Student: The target is the D-arabinono-1,4-lactone oxidase C-terminal domain-containing protein from Thermogemmatispora tikiterensis.

Target sequence: MPALSATVSRISALGVASVDEIDYPHRIFATPRLVRFVEMEYSIPADQLRPVLEEIRACIEEQRFKVHFPVECRFVKGDDIWLSPAYGRDSAYVAVHMYKGMEYKPYFRHVEAIFRRYEGRPHWGKIHTRRAEELATLYPRWHDFRRLRAQLDPQGVFLNPYLRELFAADEPIPVSASQPDPDGL

Starting minibinder: MPTLRIRDSDDRAELVREVQEFWREYRDSGELVIELRSPAPGFPLEEVARRASNANTVRLVFHFPSR

A model of the two together, with the target as the first chain:
């Protein structure tokens, strides 16, 4: 039996954004059940990986962050899935970790600021501070997805609490109706 | 899981050869790991990116120094 969610924070240790995570109550995703590490992961354009890594290295050195887990990267070929982290661009996924018991927010804030400057798209299931209105600007087909989702699931049956808040707070769907005439009836 | 540990080097041709030999030897592995201390100018990130899109999953692991 895996220790509950102790291994969820380690990509290689779990190999799963697992069904086990999904089985936990919703507040468990909102609270750090991860015992040893917290994780943030962003997708950036693949050809920007070198400057991003150099900025992270410099940041760790300049701020004297005590980082004990390596920075992990992988390449993912661009796809055409509307809300994919790799939509429309060959991507590099970059993950940073910090011990749960250490102060991790300054490190994550500095690194997230780097990712923001490189058009980074956060992994929604991991730590990030991007709000719905910001996410809407990162995915070219955001509004197309939102419109299609509403057509297919008008009652919101397939939305969990996080997704309901995310899509309910996002940008208005563009209206295709023309402006009414001044004297229109 | 096969792991290649890269030393700091500016010799791009040597690094490219090491990476190419690593891929060739472990072509049938599902995931490969390359460990580095930094993205040195000679390390062929572009070559790794190109090869990663073909068949193998490659994970880069950077052990940045910290105090």
């Amino acid at each position: 039996m895996p220790a509950l969610s102790a291994t969820v924070s380690r990509i290689s240790a779990l190999g799963v954004a697992s069904v086990d995570e999904i089985d936990y109550p919703h507040r468990i995703f909102a609270t750090p059940r991860l015992v040893r590490f917290v994780e943030m992961e962003y997708s950036i354009p693949a050809d920007q990986l070198r400057p991003v890594l150099e900025e992270i290295r410099a940041c760790i050195e300049e701020q004297r962050f005590k980082v004990h887990f390596p920075v992990e990267c992988r390449f993912v070929k661009g796809d055409d899935i509307w809300l994919s982290p790799a939509y429309g661009r060959d991507s590099a996924y970059v993950a940073v970790h910090m011990y749960k018991g250490m102060e991790y927010k300054p490190y994550f804030r500095h690194v997230e600021a780097i990712f923001r400057r490189y058009e980074g798209r956060p992994h929604w299931g991991k730590i990030h501070t991007r709000r719905a209105e910001e996410l809407a600007t990162l995915y070219p087909r955001w509004h197309d997805f939102r419109r299609l989702r509403a057509q297919l699931d008008p009652q919101g049956v397939f939305l969990n609490p996080y997704l309901r808040e995310l899509f309910a707070a996002d940008e208005p769907i563009p209206v295709s109706a023309s402006q009414p005439d001044p004297d229109g009836l | 899981m096969p792991t290649l540990r890269i030393r700091d080097s500016d010799d791009r041709a040597e690094l490219v050869r090491e990476v190419q030999e690593f891929w060739r030897e472990y072509r049938d592995s599902g995931e490969l790991v390359i460990e580095l201390r930094s993205p040195a100018p000679g390390f062929p990130l572009e070559e790794v990116a190109r090869r990663a899109s073909n068949a193998n999953t490659v994970r880069l692991v950077f052990h940045f120094p910290s105090r």

Tutor: All structures here, and all gains or losses in binding, are computed rather than measured.

Student: What does Q20->R do in the binder's first helix?

Tutor: Q20 has no lasting contact with the target. The predicted effect is positive, and this mutant becomes the running best. R20 makes no lasting contact either, so the interface doesn't explain the gain.

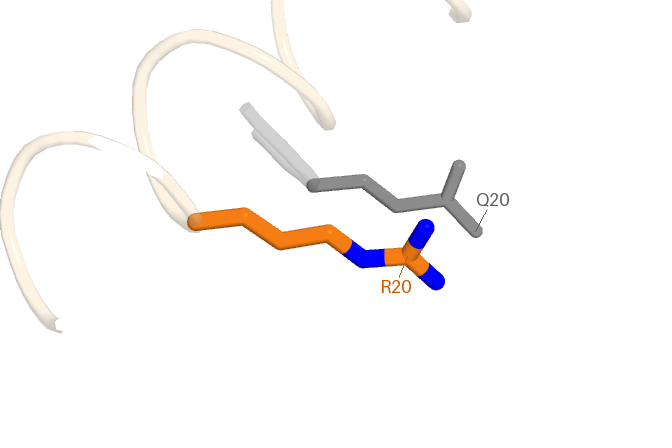
Q20->R, with no target residue near enough to draw; close-ups show old side chains gray, new ones orange and target residues blue. Each close-up shows one of several predicted models, with close polar atoms joined by dashes; the text follows the consensus of the predictions, so the two can differ.

Student: And R7->S, F64->P and P65->R, all in loops?

Tutor: R7 is off the interface, P65 grazes target I60, and F64 rests against target L53, I56, R57, I60 and V71. Predicted affinity decreases sharply. The binder shifts, P64 only brushes target V67, and S7 and R65 find no partner. Vacating F64's largely hydrophobic patch plausibly contributes.

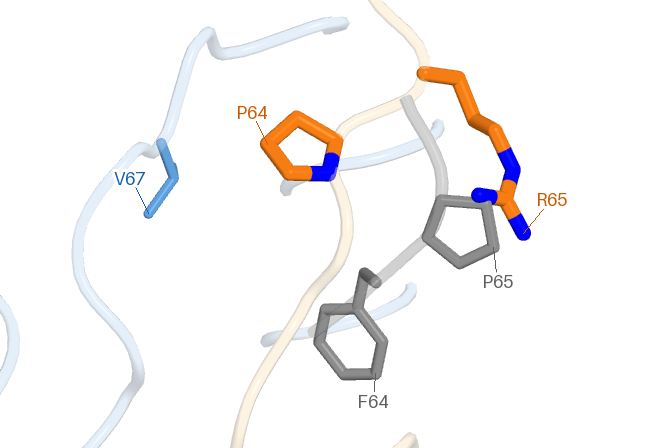
F64->P and P65->R near target V67, with the old binder overlaid on the new pose.

Student: What about L36->A, S38->L and F64->P?

Tutor: Strand residue L36 and loop residue S38 make no steady contact, while F64 covers that patch. The modelled interface improves, making this the running best. A36 stays uninvolved, P64 meets target V67 and H68, and L38 settles against target L53, R57 and V71. Leucine may replace what the phenylalanine supplied, though no substitution is isolated.

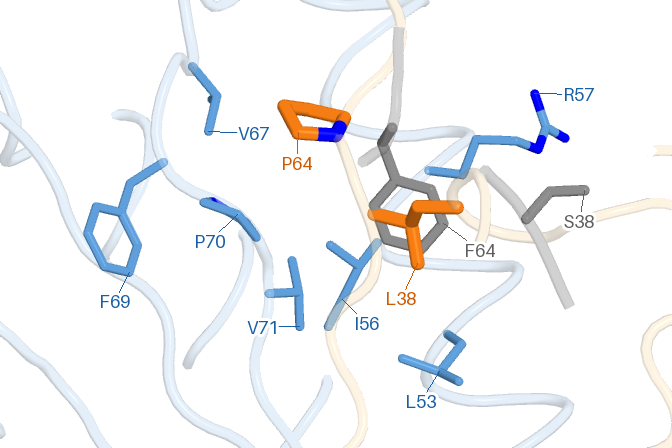
F64->P and S38->L with target L53, I56, R57, V67 and V71.

Student: How do F43->Y, R59->Q and L60->F fare?

Tutor: F43's loop backbone hydrogen-bonds to target R50. In the third strand, R59 forms a salt bridge with target E72, and L60 lies against target C73 and F75, pairing backbones with C73. The predicted effect is strongly negative. Both backbone bonds survive, but the binder moves, Q59 leans on target R74 instead, and binder A52 leaves target F75. The bulkier F60 may be crowding that area.

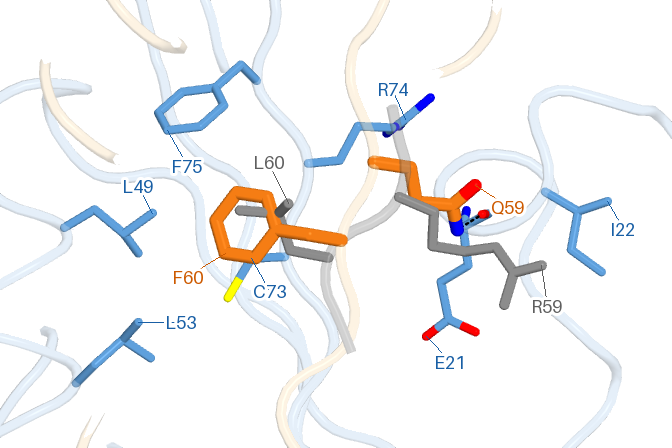
L60->F and R59->Q with target L49, C73, R74 and F75.

Student: What happens with P41->R, S53->G and F62->L?

Tutor: Binder P41 and S53 have no steady partners. F62, in the third strand, contacts target L53 and C73 and pairs backbones with V71. The combination is predicted to be neutral, so the running best stays. L62 keeps the pairing and touches target L53 and V71, suggesting a smaller hydrophobic side chain can serve.

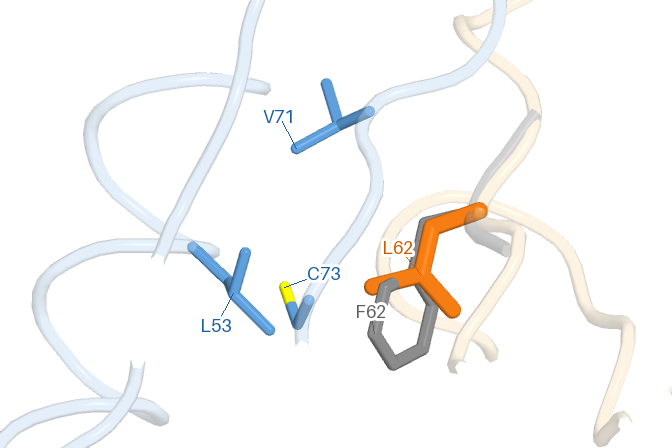
F62->L with target L53, V71 and C73.

Student: And the loop substitutions L38->S, F43->L and N56->P?

Tutor: L38 sits against target L53, R57 and V71, F43 bonds to target R50, and N56 is free. The modelled interface deteriorates markedly. L43 keeps the backbone bond, but the binder shifts and S38 only skims target R57. Losing leucine's nonpolar bulk is a likely contributor.

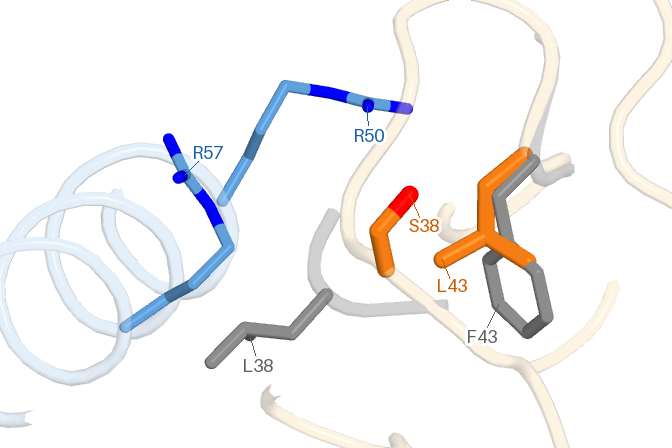
L38->S and F43->L with target R50 and R57, the old binder overlaid on the new pose.

Student: What of P39->A, F43->Y and L60->Y?

Tutor: Loop residue P39 touches target E54 and R57, F43 bonds to target R50, and L60 contacts target C73 and F75. This mutant is predicted to be highly deleterious. No reliable binding arrangement emerges, so the cause can't be traced.

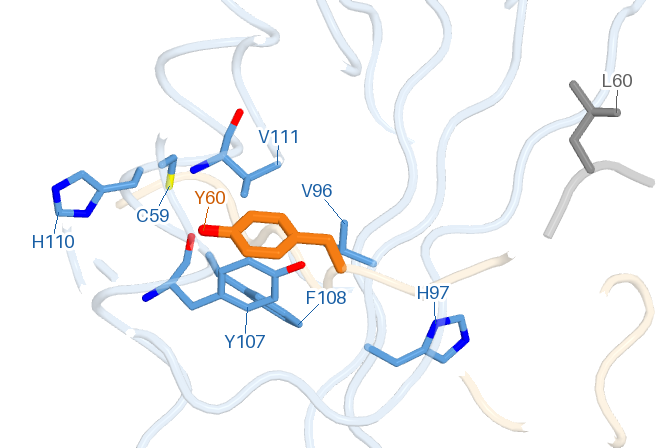
L60->Y overlaid on the earlier pose, with target C59, V96, H97 and Y107 among those drawn.

Student: What does P41->R do alone?

Tutor: P41 doesn't engage the target. Predicted affinity is essentially unchanged. R41 doesn't engage it either, which probably explains the tolerance.

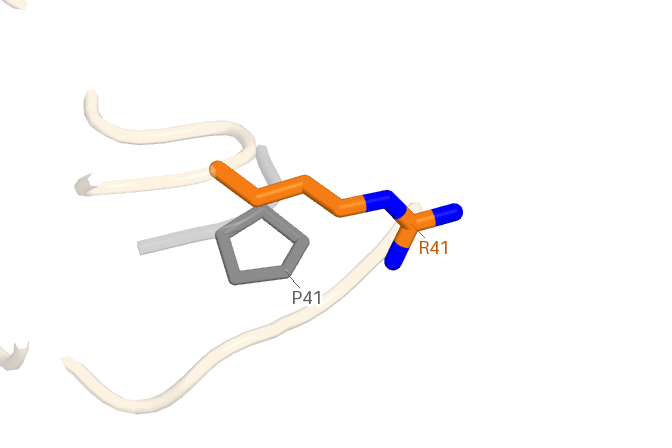
P41->R, with no target residue close enough to draw.

Student: How about F43->V, L45->I and V48->L?

Tutor: F43 bonds to target R50. In the second helix, L45 touches target L49, R50 and F75, and V48 grazes F75. Predicted affinity decreases. V43 retains the bond and L48 still only grazes, while I45 loses target F75. Isoleucine's earlier branching may fit less well, but it isn't tested alone.

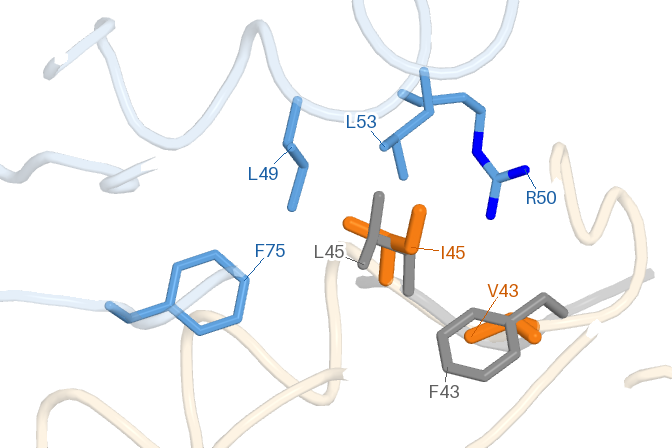
L45->I and F43->V with target L49, R50, L53 and F75.

Student: And L38->V, F43->L and V61->E?

Tutor: L38 covers target L53, R57 and V71, F43 bonds to target R50, and strand residue V61 rests on target P70. The predicted effect is very negative, with no dependable placement of the binder. Shortening one hydrophobic contact and putting charge at another could both hurt.

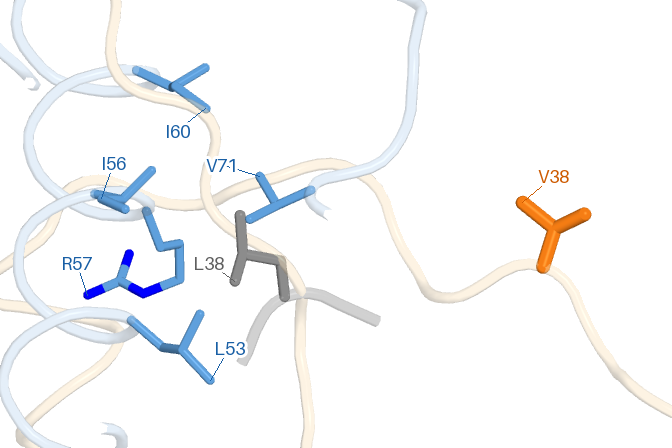
L38->V overlaid on the earlier pose, with target L53, I56, R57, I60 and V71.

Student: What about L60->A by itself?

Tutor: L60 contacts target C73 and F75 and pairs backbones with C73. Predicted affinity decreases steeply. A60 preserves the backbone bond but loses both side-chain contacts. Strand pairing alone therefore seems insufficient, and leucine's hydrophobic reach appears to matter.

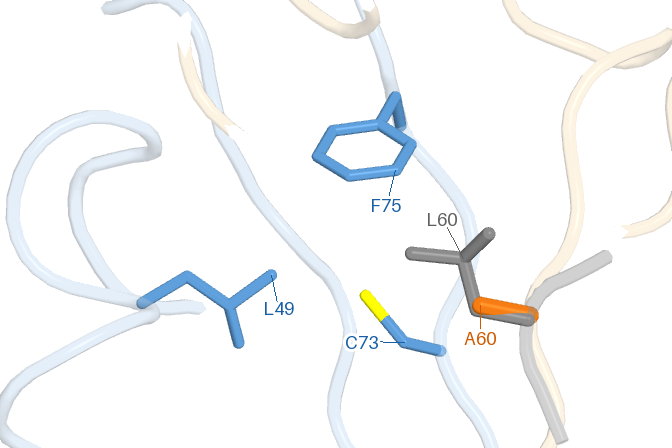
L60->A with target L49, C73 and F75.

Student: How do L60->N, V61->I and H63->F fare along that strand?

Tutor: L60 lies against target C73 and F75, V61 against target P70, and H63 just brushes P70. The modelled interface deteriorates severely, leaving no trustworthy complex. A polar asparagine on that nonpolar surface is one suspect.

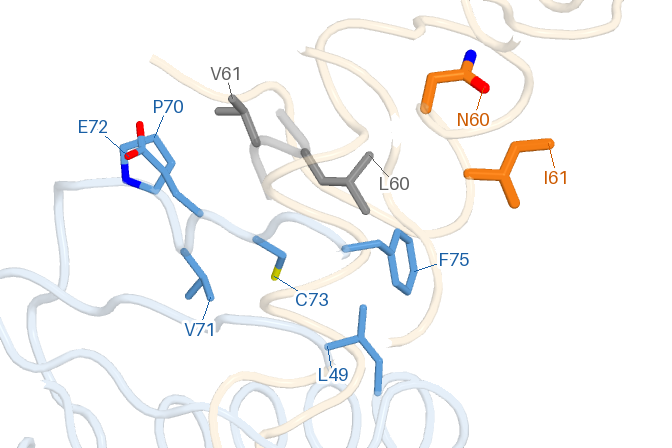
L60->N and V61->I overlaid on the earlier pose, with target P70, C73 and F75.

Student: And E46->G, R59->M and F62->W?

Tutor: Helix residue E46 forms a salt bridge with target R50, R59 forms one with target E72, and F62 contacts target L53 and C73. Together they are predicted to be strongly deleterious, and the binder's position becomes uncertain. Lost charge pairs, a looser helix or tryptophan's bulk could each contribute.

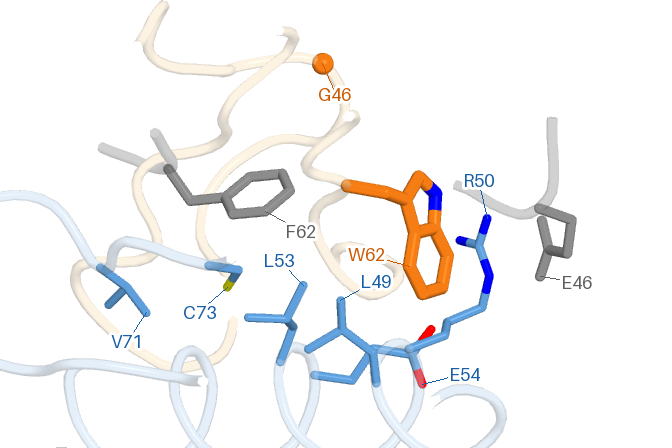
F62->W and E46->G overlaid on the earlier pose, with target R50, L53, V71 and C73.

Student: What does P65->R do on its own?

Tutor: In the running best, P65 touches target R57, I60 and E61. The predicted effect is about nil. R65 gains a salt bridge with target E61 but sits near the like charge of R57, so attraction and repulsion may cancel.

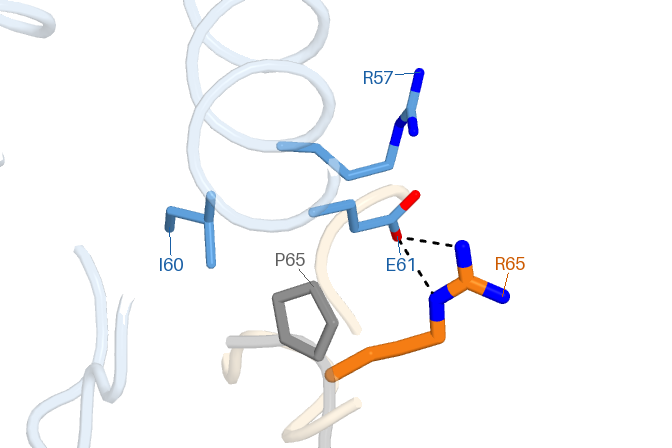
P65->R with target R57, I60 and E61.

Student: And W23->R, in the first helix?

Tutor: W23 has no stable target contact. The substitution is predicted to be neutral and isn't kept. R23 also stays clear of the target, which fits that result.

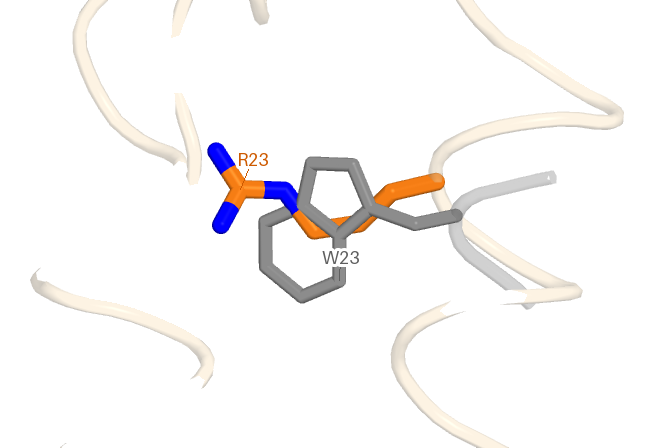
W23->R, with no target residue near enough to show.

Student: What about F43->W, R59->Y and P65->M?

Tutor: F43 bonds to target R50, R59 pairs with target E72, and P65 touches target R57, I60 and E61. Predicted affinity decreases greatly. Without a credible arrangement of the complex, there are no contacts to explain why.

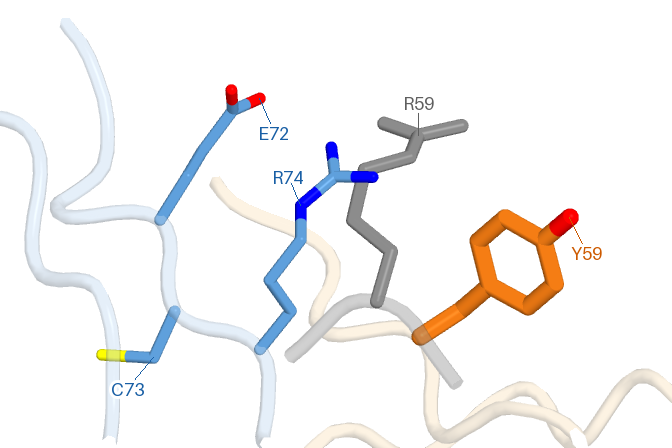
R59->Y overlaid on the earlier pose, with target E72, C73 and R74.

Student: How does R59->K compare?

Tutor: R59 makes the salt bridge to target E72. The modelled interface holds about level, and arginine stays. K59 only lightly touches target E72, C73 and R74, so the bridge itself seems dispensable, at least while the positive charge remains.

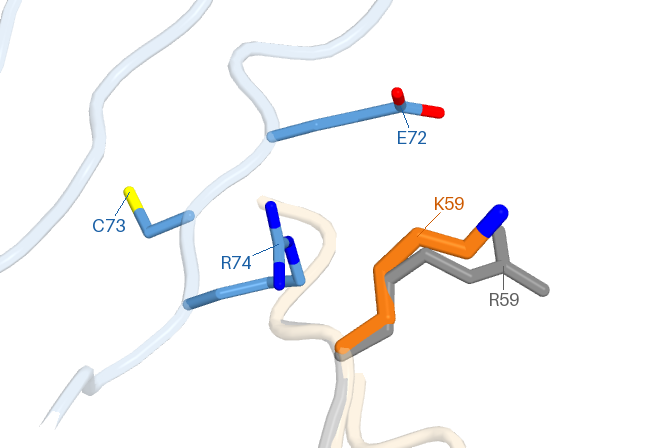
R59->K with target E72, C73 and R74.

Student: And F62->Y?

Tutor: F62 contacts target L53 and C73 and pairs backbones with V71. The predicted effect is heavily negative. Y62 lies against target I60 and E61 instead, the pairing disappears, and binder L38 loses target L53 and V71. The added hydroxyl probably fits poorly in a nonpolar site that accepts phenylalanine or leucine.

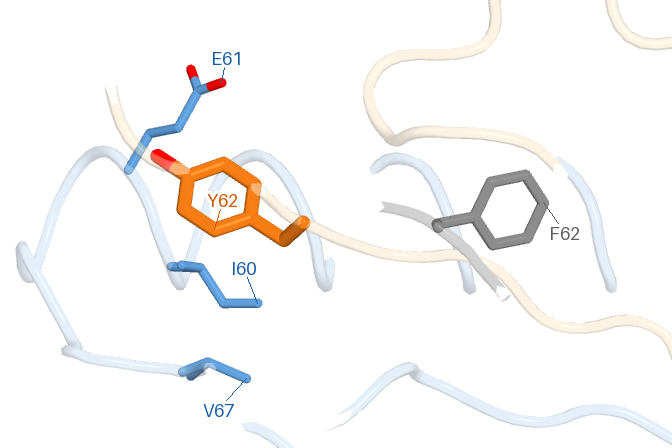
F62->Y with target I60, E61 and V67, the old binder overlaid on the new pose.

Student: Which design is best overall?

Tutor: The one carrying Q20->R, L36->A, S38->L and F64->P, whose predicted binding is far better than the start's, with a confidently modelled interface.

Final sequence: MPTLRIRDSDDRAELVREVREFWREYRDSGELVIEARLPAPGFPLEEVARRASNANTVRLVFHPPSR

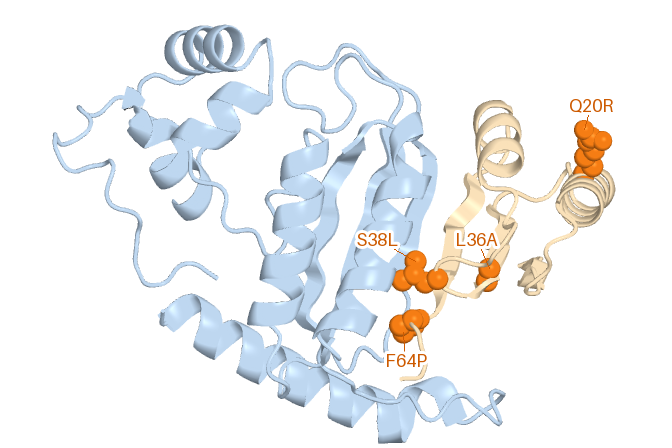
The final complex, target pale blue and binder pale orange, with side chains that differ from the start as orange spheres.

Student: So what does this target want from a binder?

Tutor: The predictions favor a strand that pairs with target V71 and C73 and lays hydrophobic side chains beside them. The clearest cases are leucine at binder position 60, against target C73 and F75, and phenylalanine or leucine at 62, against target L53. Avoid alanine at 60 and tyrosine at 62.

Evidence from combined substitutions also favors L38 against target L53, R57 and V71 when position 64 is proline, L45 reaching target F75, and V61 on target P70. Every mutant replacing binder F43, or putting an aromatic or polar residue at 60, is predicted to bind worse, though other changes always accompany them.

Around that core, binder E46 pairs with target R50, and position 59 takes arginine or lysine near target E72. Arginine at binder position 23, 41 or 65 is tolerated but brings no predicted gain.